The target is the small subunit of anthranilate 1,2-dioxygenase from Vibrio.

Target sequence: MSVESIRQFLYKKSLLCDQKKWDEYIELFDENSEFHIPQWESELVHTTDPKAQMSLLYYSDRSGLEDRVFRIRTDKSAACKPLPRTMHEITNVIAEQDEHGNYKVTNNWVTHYHRFEVSDYFYGRSEYTLKPVDDDWKILRKFSVLLNDKVNHVLDFYHV

Starting nanobody, numbered sequentially along the chain: QVQLQESGGGLVQAGGSLRLSCAASGNIAAALNLGWYRQAPGKEREFVAAIFHSGSTYYADSVKGRFTISRDNAKNTVYLQMNSLKPEDTAVYYCASIMGKYWGQGTQVTVSS

In silico complex, binder last:
């Protein structure tokens, strides 16, 4: 397994998310995967323990993504709140194999989004634990730190 | 591999009640988010109710207030309590994972007038 295979996986993840192919996106995650966006407590310190500290978003397993996507598909109020168009940019991928045969992967990201004539973006860093599965990957953990945390609106999984 | 087995279907008069069960087995059964879907003859399969691992529940408008979904985590079993049944509730009811990957074989519910 190569860093190029990991880069292609992260590009696929971002493309599936941007195209709103939710089922394929969710299947990239292990059913027990953790999805975590910590909250900043001060200019230089963000939270780390989702069980004892606040998070901008935290799913302890894949059920949270499934629940959120289900709500996106079935919530009639969403007709008054269309999802933004998004484009995720992935850069600076660094990968190292751990002692369990998984890969610890870090990258930088920028997610541009547009809704109702307003364009904006979020950016930050992510840390993944990837499990090799045949010639492909599954996400065991996604930890994404949002660096421009404008915490004045609801953040969702597709912003990171 | 995951298996879903429905039970509890049958014939009931309008205004009556039935309780459906869906027993999940297999290596990831405890992690599944499960739902009920139904299909009447000549119609497309439609969503009825869902229950998520977190305990969140969702209902189709046509059954809201009459149907209740619940789960017993120790048994990996999801229940659909169907009250105030109407003839239009007549269908084959399927238990399925919310991602649509796993489906039961279905159980017939017939509501007579």
């Amino acid at each position: 397994m190569s860093v190029e295979s990991i880069r292609q996986f992260l590009y696929k993840k971002s493309l599936l998310c941007d195209q709103k192919k939710w089922d394929e996106y969710i299947e990239l995650f292990d059913e027990n995967s953790e999805f975590h966006i910590p909250q900043w407590e001060s200019e230089l310190v963000h939270t780390t323990d989702p069980k004892a500290q606040m998070s901008l978003l935290y799913y302890s397993d894949r059920s949270g993504l499934e629940d959120r996507v289900f709500r996106i598909r079935t919530d009639k109020s969403a007709a008054c709140k269309p999802l933004p168009r998004t484009m995720h940019e992935i850069t600076n991928v660094i990968a190292e194999q751990d002692e369990h045969g998984n890969y610890k992967v870090t990258n930088n990201w920028v997610t541009h989004y547009h809704r109702f004539e307003v364009s904006d973006y979020f950016y930050g860093r992510s840390e993944y634990t990837l499990k090799p599965v045949d010639d492909d990957w599954k996400i065991l953990r996604k930890f994404s730190v949002l660096l421009n945390d404008k915490v004045n609106h609801v953040l969702d999984f597709y912003h990171v | 591999q995951v298996q879903l087995q429905e039970s509890g279907g049958g014939l009931v008069q309008a205004g009556g009640s039935l309780r459906l069960s869906c027993a999940a087995s297999g290596n990831i059964a405890a992690a599944l988010n499960l739902g009920w879907y139904r299909q009447a003859p000549g119609k497309e399969r439609e969503f009825v109710a869902a229950i998520f691992h977190s305990g969140s529940t969702y209902y189709a408008d046509s059954v809201k207030g009459r149907f209740t979904i619940s789960r017993d985590n120790a048994k990996n079993t999801v229940y659909l309590q169907m009250n105030s049944l109407k003839p239009e509730d007549t269908a084959v009811y399927y238990c399925a994972s919310i991602m649509g990957k796993y489906w039961g074989q279905g159980t017939q519910v017939t509501v007579s007038s």

All structures and effects described here are computed predictions, assessed at the interface rather than measured.

The first step, Met99→Ala in CDR3, gives a large predicted loss. Methionine lies against target Asp23, Ile26, Glu27 and Glu66, whereas the alanine variant cannot be placed reliably on the target. A methyl group is probably too short to cover this helical surface.

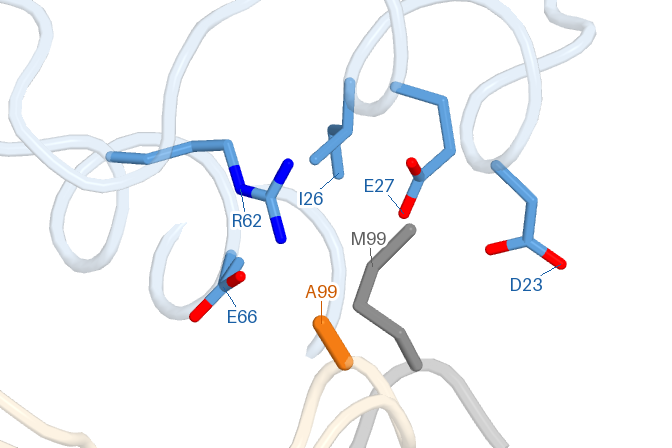
Met99→Ala beside target Asp23, Ile26, Glu27 and Glu66, with the old side chain gray, the new one orange and target residues blue. In every panel, a dashed line is a polar contact in that particular model; the discussion ignores those that don't recur across predictions.

With Asn33→His in CDR1, the modelled interface deteriorates sharply. Asparagine rests against target Ser63 and hydrogen-bonds to Glu66. Histidine yields no dependable binding geometry, perhaps because its ring is too bulky here.

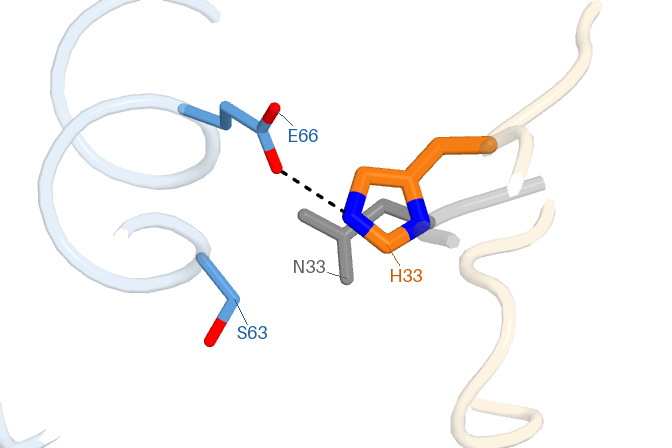
Asn33→His with target Ser63 and Glu66.

Asn33→Asp is predicted to bind far worse, again without a reliable placement. Aspartate is about the size of asparagine, but it replaces a hydrogen-bond donor with a negative charge that would likely repel target Glu66.

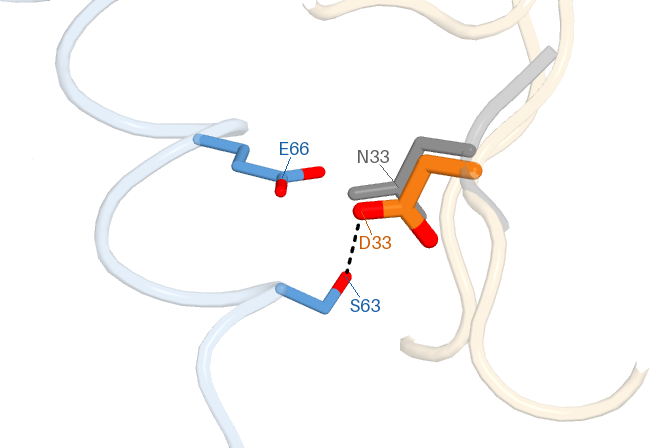
Asn33→Asp with target Ser63 and Glu66.

Ile28→Leu in CDR1 produces a predicted loss. Isoleucine contacts target Glu31, while leucine only grazes target Asn32, and binder Ser56 loses its hydrogen bond to target Asp67. The altered branching may change how the loop sits. The starting design remains the parent sequence.

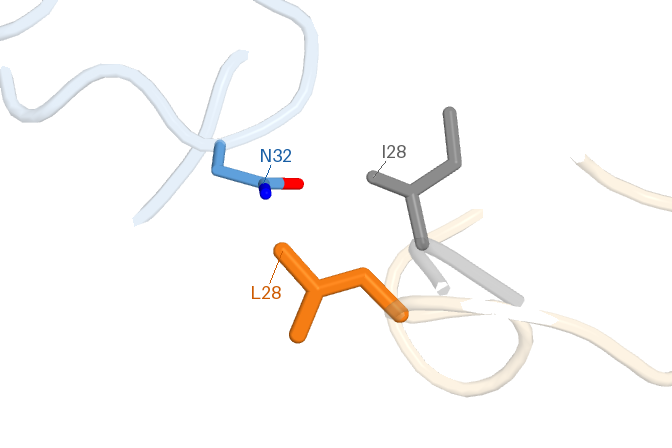
Ile28→Leu near target Asn32, with the old binder superimposed on the new pose.

The modelled interface improves with Ala29→Ser in CDR1, and this change enters the parent sequence. Alanine has no persistent contact, whereas serine hydrogen-bonds to Asn32 in a target loop, a plausible source of the gain. Binder Leu32 also meets target Ser63, although the binder loses the contacts of Ile28 with Glu31 and His53 with Ser63, along with the bond from its Ser56 to Asp67.

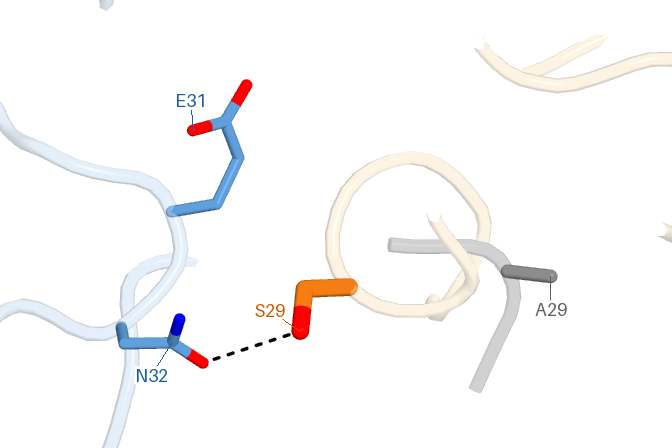
Ala29→Ser near target Glu31 and Asn32, with the old binder superimposed on the new pose.

Leu32→Pro in CDR1 brings a large predicted loss. Leucine's contact with target Ser63 gives way to a marginal approach to Glu66. Proline may also distort the backbone next to binder Asn33.

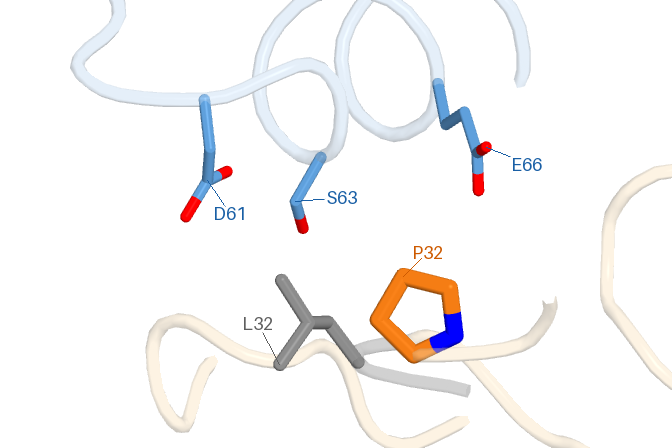
Leu32→Pro with target Asp61, Ser63 and Glu66.

Leu32→Arg is predicted to bind better and is carried forward. Arginine keeps the contact with target Ser63, forms a salt bridge with Asp61, and hydrogen-bonds to the target's Asn32 and Glu31 backbone. Its length and positive charge appear to suit these acidic, polar loops. Elsewhere, binder His53 regains target Ser63 and binder Lys101 pairs with target Glu27, while binder Ser54 and Tyr58 lose hydrogen bonds to target Asp67.

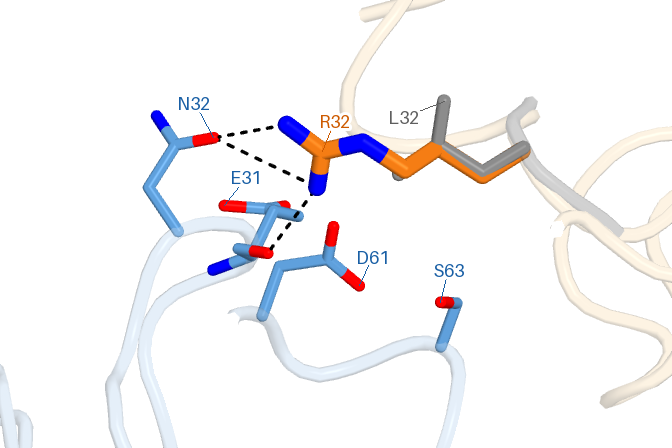
Leu32→Arg with target Glu31, Asn32, Asp61 and Ser63.

Arg32→Tyr leaves predicted binding essentially unchanged, so the parent sequence keeps arginine. Tyrosine hydrogen-bonds to target Asn32 and lies against it and Asp61, but gives up the salt bridge and the contacts with Glu31 and Ser63. The contacts just gained by binder His53 and Lys101 disappear, while Tyr58 recovers its bond to target Asp67. A large polar side chain can apparently serve here without a charge.

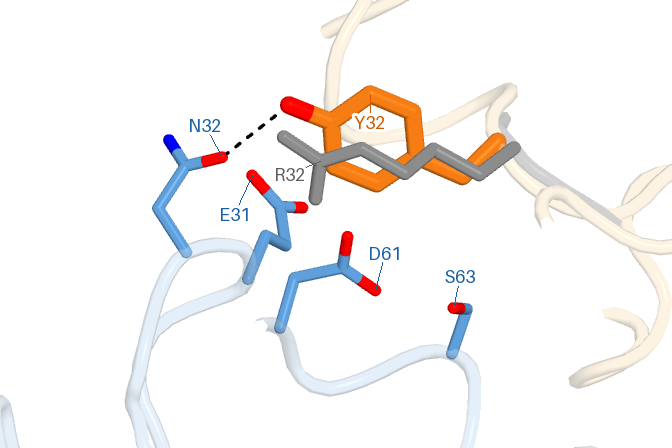
Arg32→Tyr with target Glu31, Asn32, Asp61 and Ser63.

After Ile98→Pro in CDR3, the modelled interface deteriorates markedly. Isoleucine sits against target Phe70, and proline makes no lasting contact. Binder His53 also leaves target Ser63. Lost hydrophobic contact or a constrained backbone probably outweighs the bonds that binder Ser54 and Tyr58 regain with target Asp67.

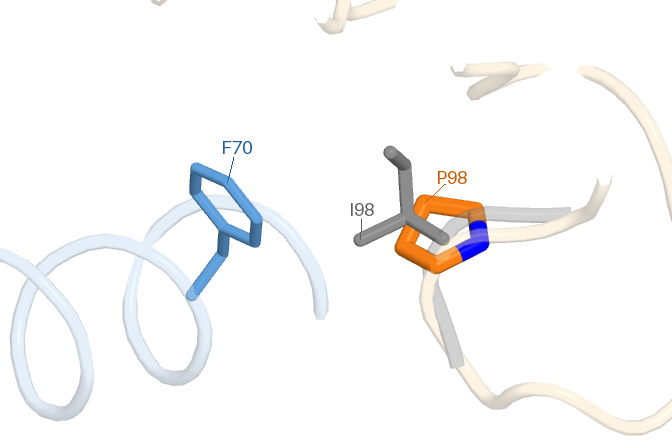
Ile98→Pro with target Phe70.

The next step, Asn33→Tyr, gives a large predicted loss. In the parent sequence, asparagine hydrogen-bonds to target Glu66 and the Ser63 backbone, but with tyrosine no trustworthy complex emerges. Taken with histidine and aspartate, this suggests that the site needs a compact, neutral hydrogen-bond donor.

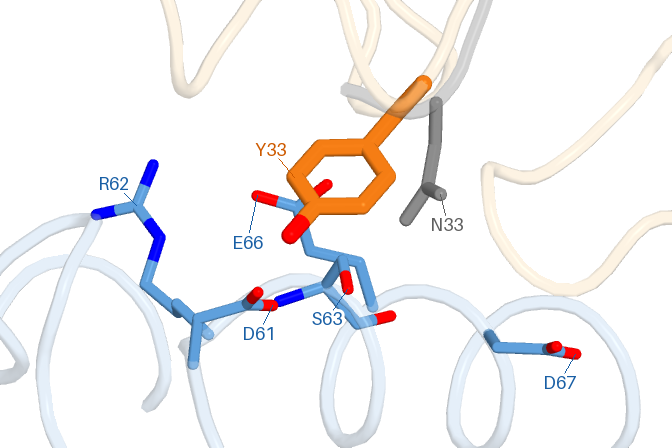
Asn33→Tyr superimposed on the earlier design's pose, near target Asp61, Arg62, Ser63, Glu66 and Asp67.

Gly100→Lys in CDR3 yields a predicted gain and joins the parent sequence. Neither residue contacts the target consistently, so the contacts do not explain the result. A less flexible loop or longer-range attraction to the acidic surface could contribute.

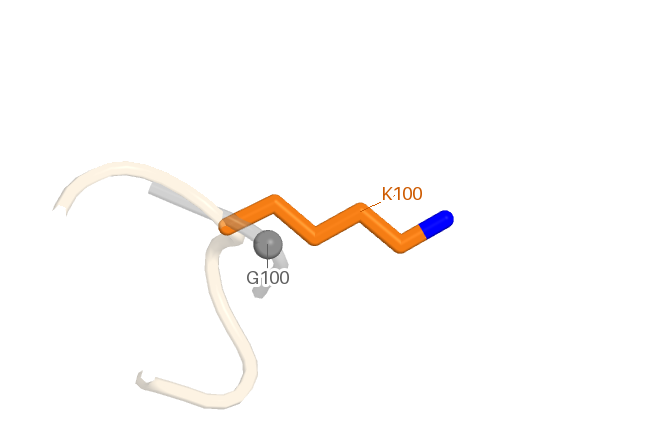
Gly100→Lys, with no target residue close enough to draw.

With His53→Tyr in CDR2, the nanobody is predicted to bind worse. Histidine rests against target Ser63, which tyrosine only skims, and binder Arg32 loses its contacts with Ser63 and the target's Glu31 backbone. The larger ring may disturb the arginine's position.

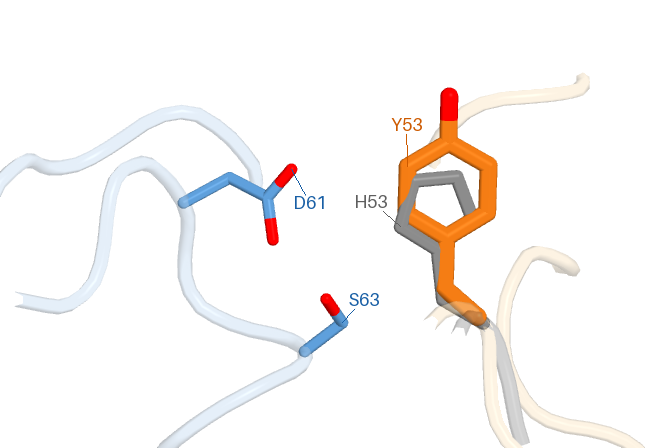
His53→Tyr with target Asp61 and Ser63.

His53→Lys and Tyr58→Phe, made together in CDR2, improve the modelled interface, and both are retained. Lysine keeps the contact with target Ser63 and adds a hydrogen bond to Ser60 and a salt bridge with Asp61, as suits a flexible cation beside an acidic loop. Phenylalanine, lacking the hydroxyl, stays against target Phe70 and contacts Thr74 in place of Arg71. Neither change is tested alone, so the gain belongs to the pair.

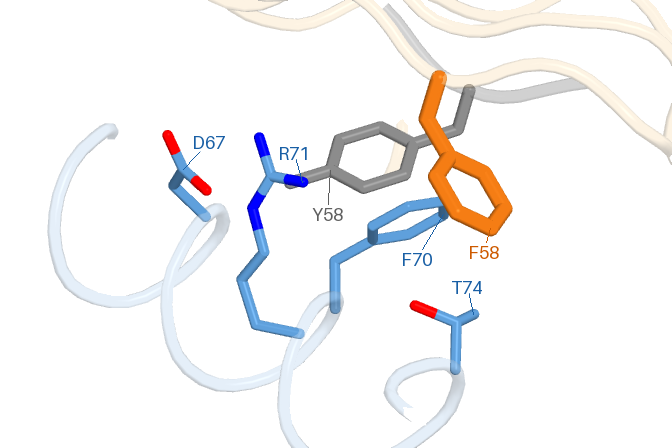
Tyr58→Phe with target Asp67, Phe70, Arg71 and Thr74.

Phe52→Trp in CDR2 results in a large predicted loss. Both rings lie against target Asp67 and Phe70, and tryptophan even adds a hydrogen bond to Asp67, so the contacts do not account for the outcome. The larger, more polar ring may fit less well against the helix.

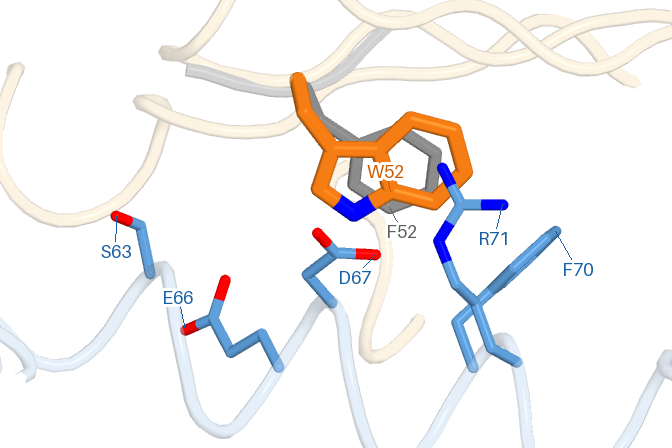
Phe52→Trp with target Ser63, Glu66, Asp67, Phe70 and Arg71.

When Arg32→Ile is combined with Phe52→Tyr, the modelled interface deteriorates strongly. Isoleucine loses arginine's hydrogen bonds and salt bridge and scarcely reaches target Ser63, while tyrosine keeps the contacts with target Asp67 and Phe70. Binder Phe47 leaves Phe70, and binder Lys53 loses its bond to Ser60 and its close packing with Asp61. New hydrogen bonds from binder Asn27 to target Asn32 and binder Ser29 to target Asp61 do not compensate. Loss of the arginine network is a plausible cause, but the effects of the two changes cannot be separated.

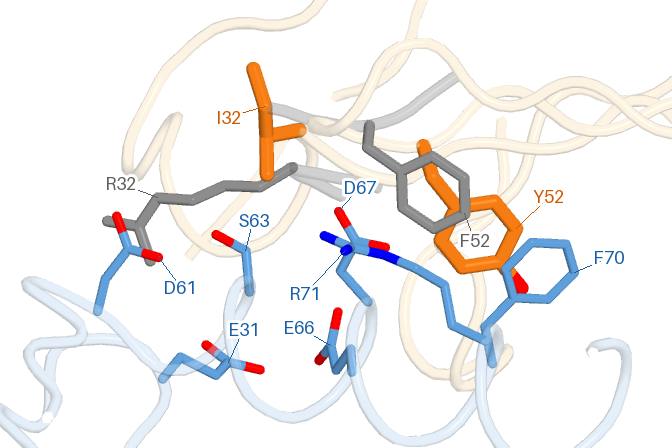
Arg32→Ile and Phe52→Tyr with target Glu31, Asp61, Ser63, Asp67 and Phe70.

The variant with Asn27→Leu in CDR1 and Met99→Arg in CDR3 is predicted to bind far worse. Binder position 27 only brushes target Glu31 in either form. Arginine forms salt bridges with target Asp23 and Glu27 on the surface that methionine covers, but brings its charge close to target Arg62. Binder Lys101 loses its salt bridge with Glu27, and binder Ser29 its bond to target Asn32. Repulsion and competition for Glu27 may be responsible, though neither change is isolated.

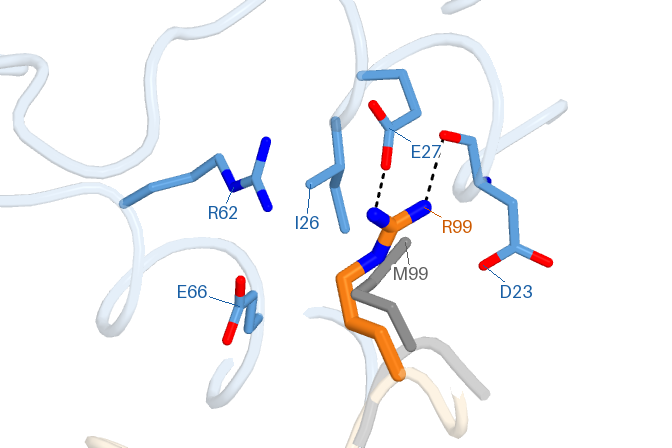
Met99→Arg with target Asp23, Ile26, Glu27, Arg62 and Glu66.

The best design carries Ala29→Ser, Leu32→Arg, His53→Lys, Tyr58→Phe and Gly100→Lys. Its interface is modelled with confidence, and it is predicted to bind far better than the starting nanobody.

Final sequence: QVQLQESGGGLVQAGGSLRLSCAASGNISAARNLGWYRQAPGKEREFVAAIFKSGSTFYADSVKGRFTISRDNAKNTVYLQMNSLKPEDTAVYYCASIMKKYWGQGTQVTVSS

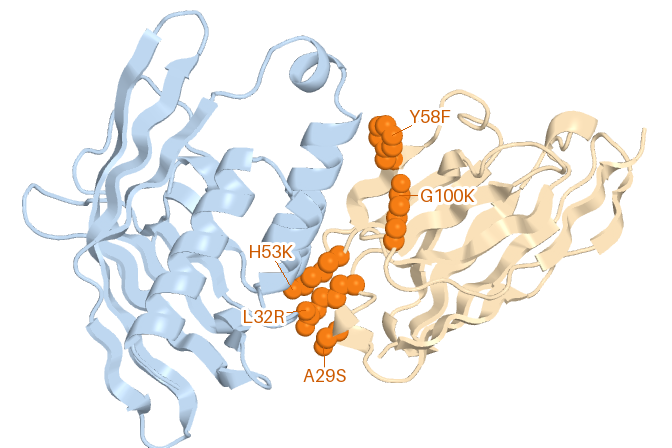
The whole final complex, with the target pale blue, the binder pale orange and side chains that differ from the start as orange spheres.

Against this target, the predictions favor hydrophobic side chains on the helical surface and polar or basic ones toward the loops. Binder Phe47, Phe52, Phe58 and Ile98 gather around target Phe70, and binder Met99 covers target Asp23, Ile26 and Glu66. The small neutral amide of binder Asn33, bonded to target Ser63 and Glu66, is preferred to every replacement tried. Facing the target loops around Asn32 and Asp61, the favored binder residues are serine at 29, a large hydrogen-bonding residue such as arginine or tyrosine at 32, and lysine at 53, tested only alongside Phe58. In CDR3, Lys101 pairs with target Glu27, and lysine is favored over glycine at 100 without a steady contact.

The predictions disfavor proline at binder positions 32 and 98, rings or a negative charge at 33, leucine at 28, tryptophan at 52, tyrosine at 53 and alanine at 99. On the weaker evidence of paired changes, they also argue against a short hydrophobic residue at 32 and against arginine at 99, where target Arg62 interrupts an otherwise acidic patch.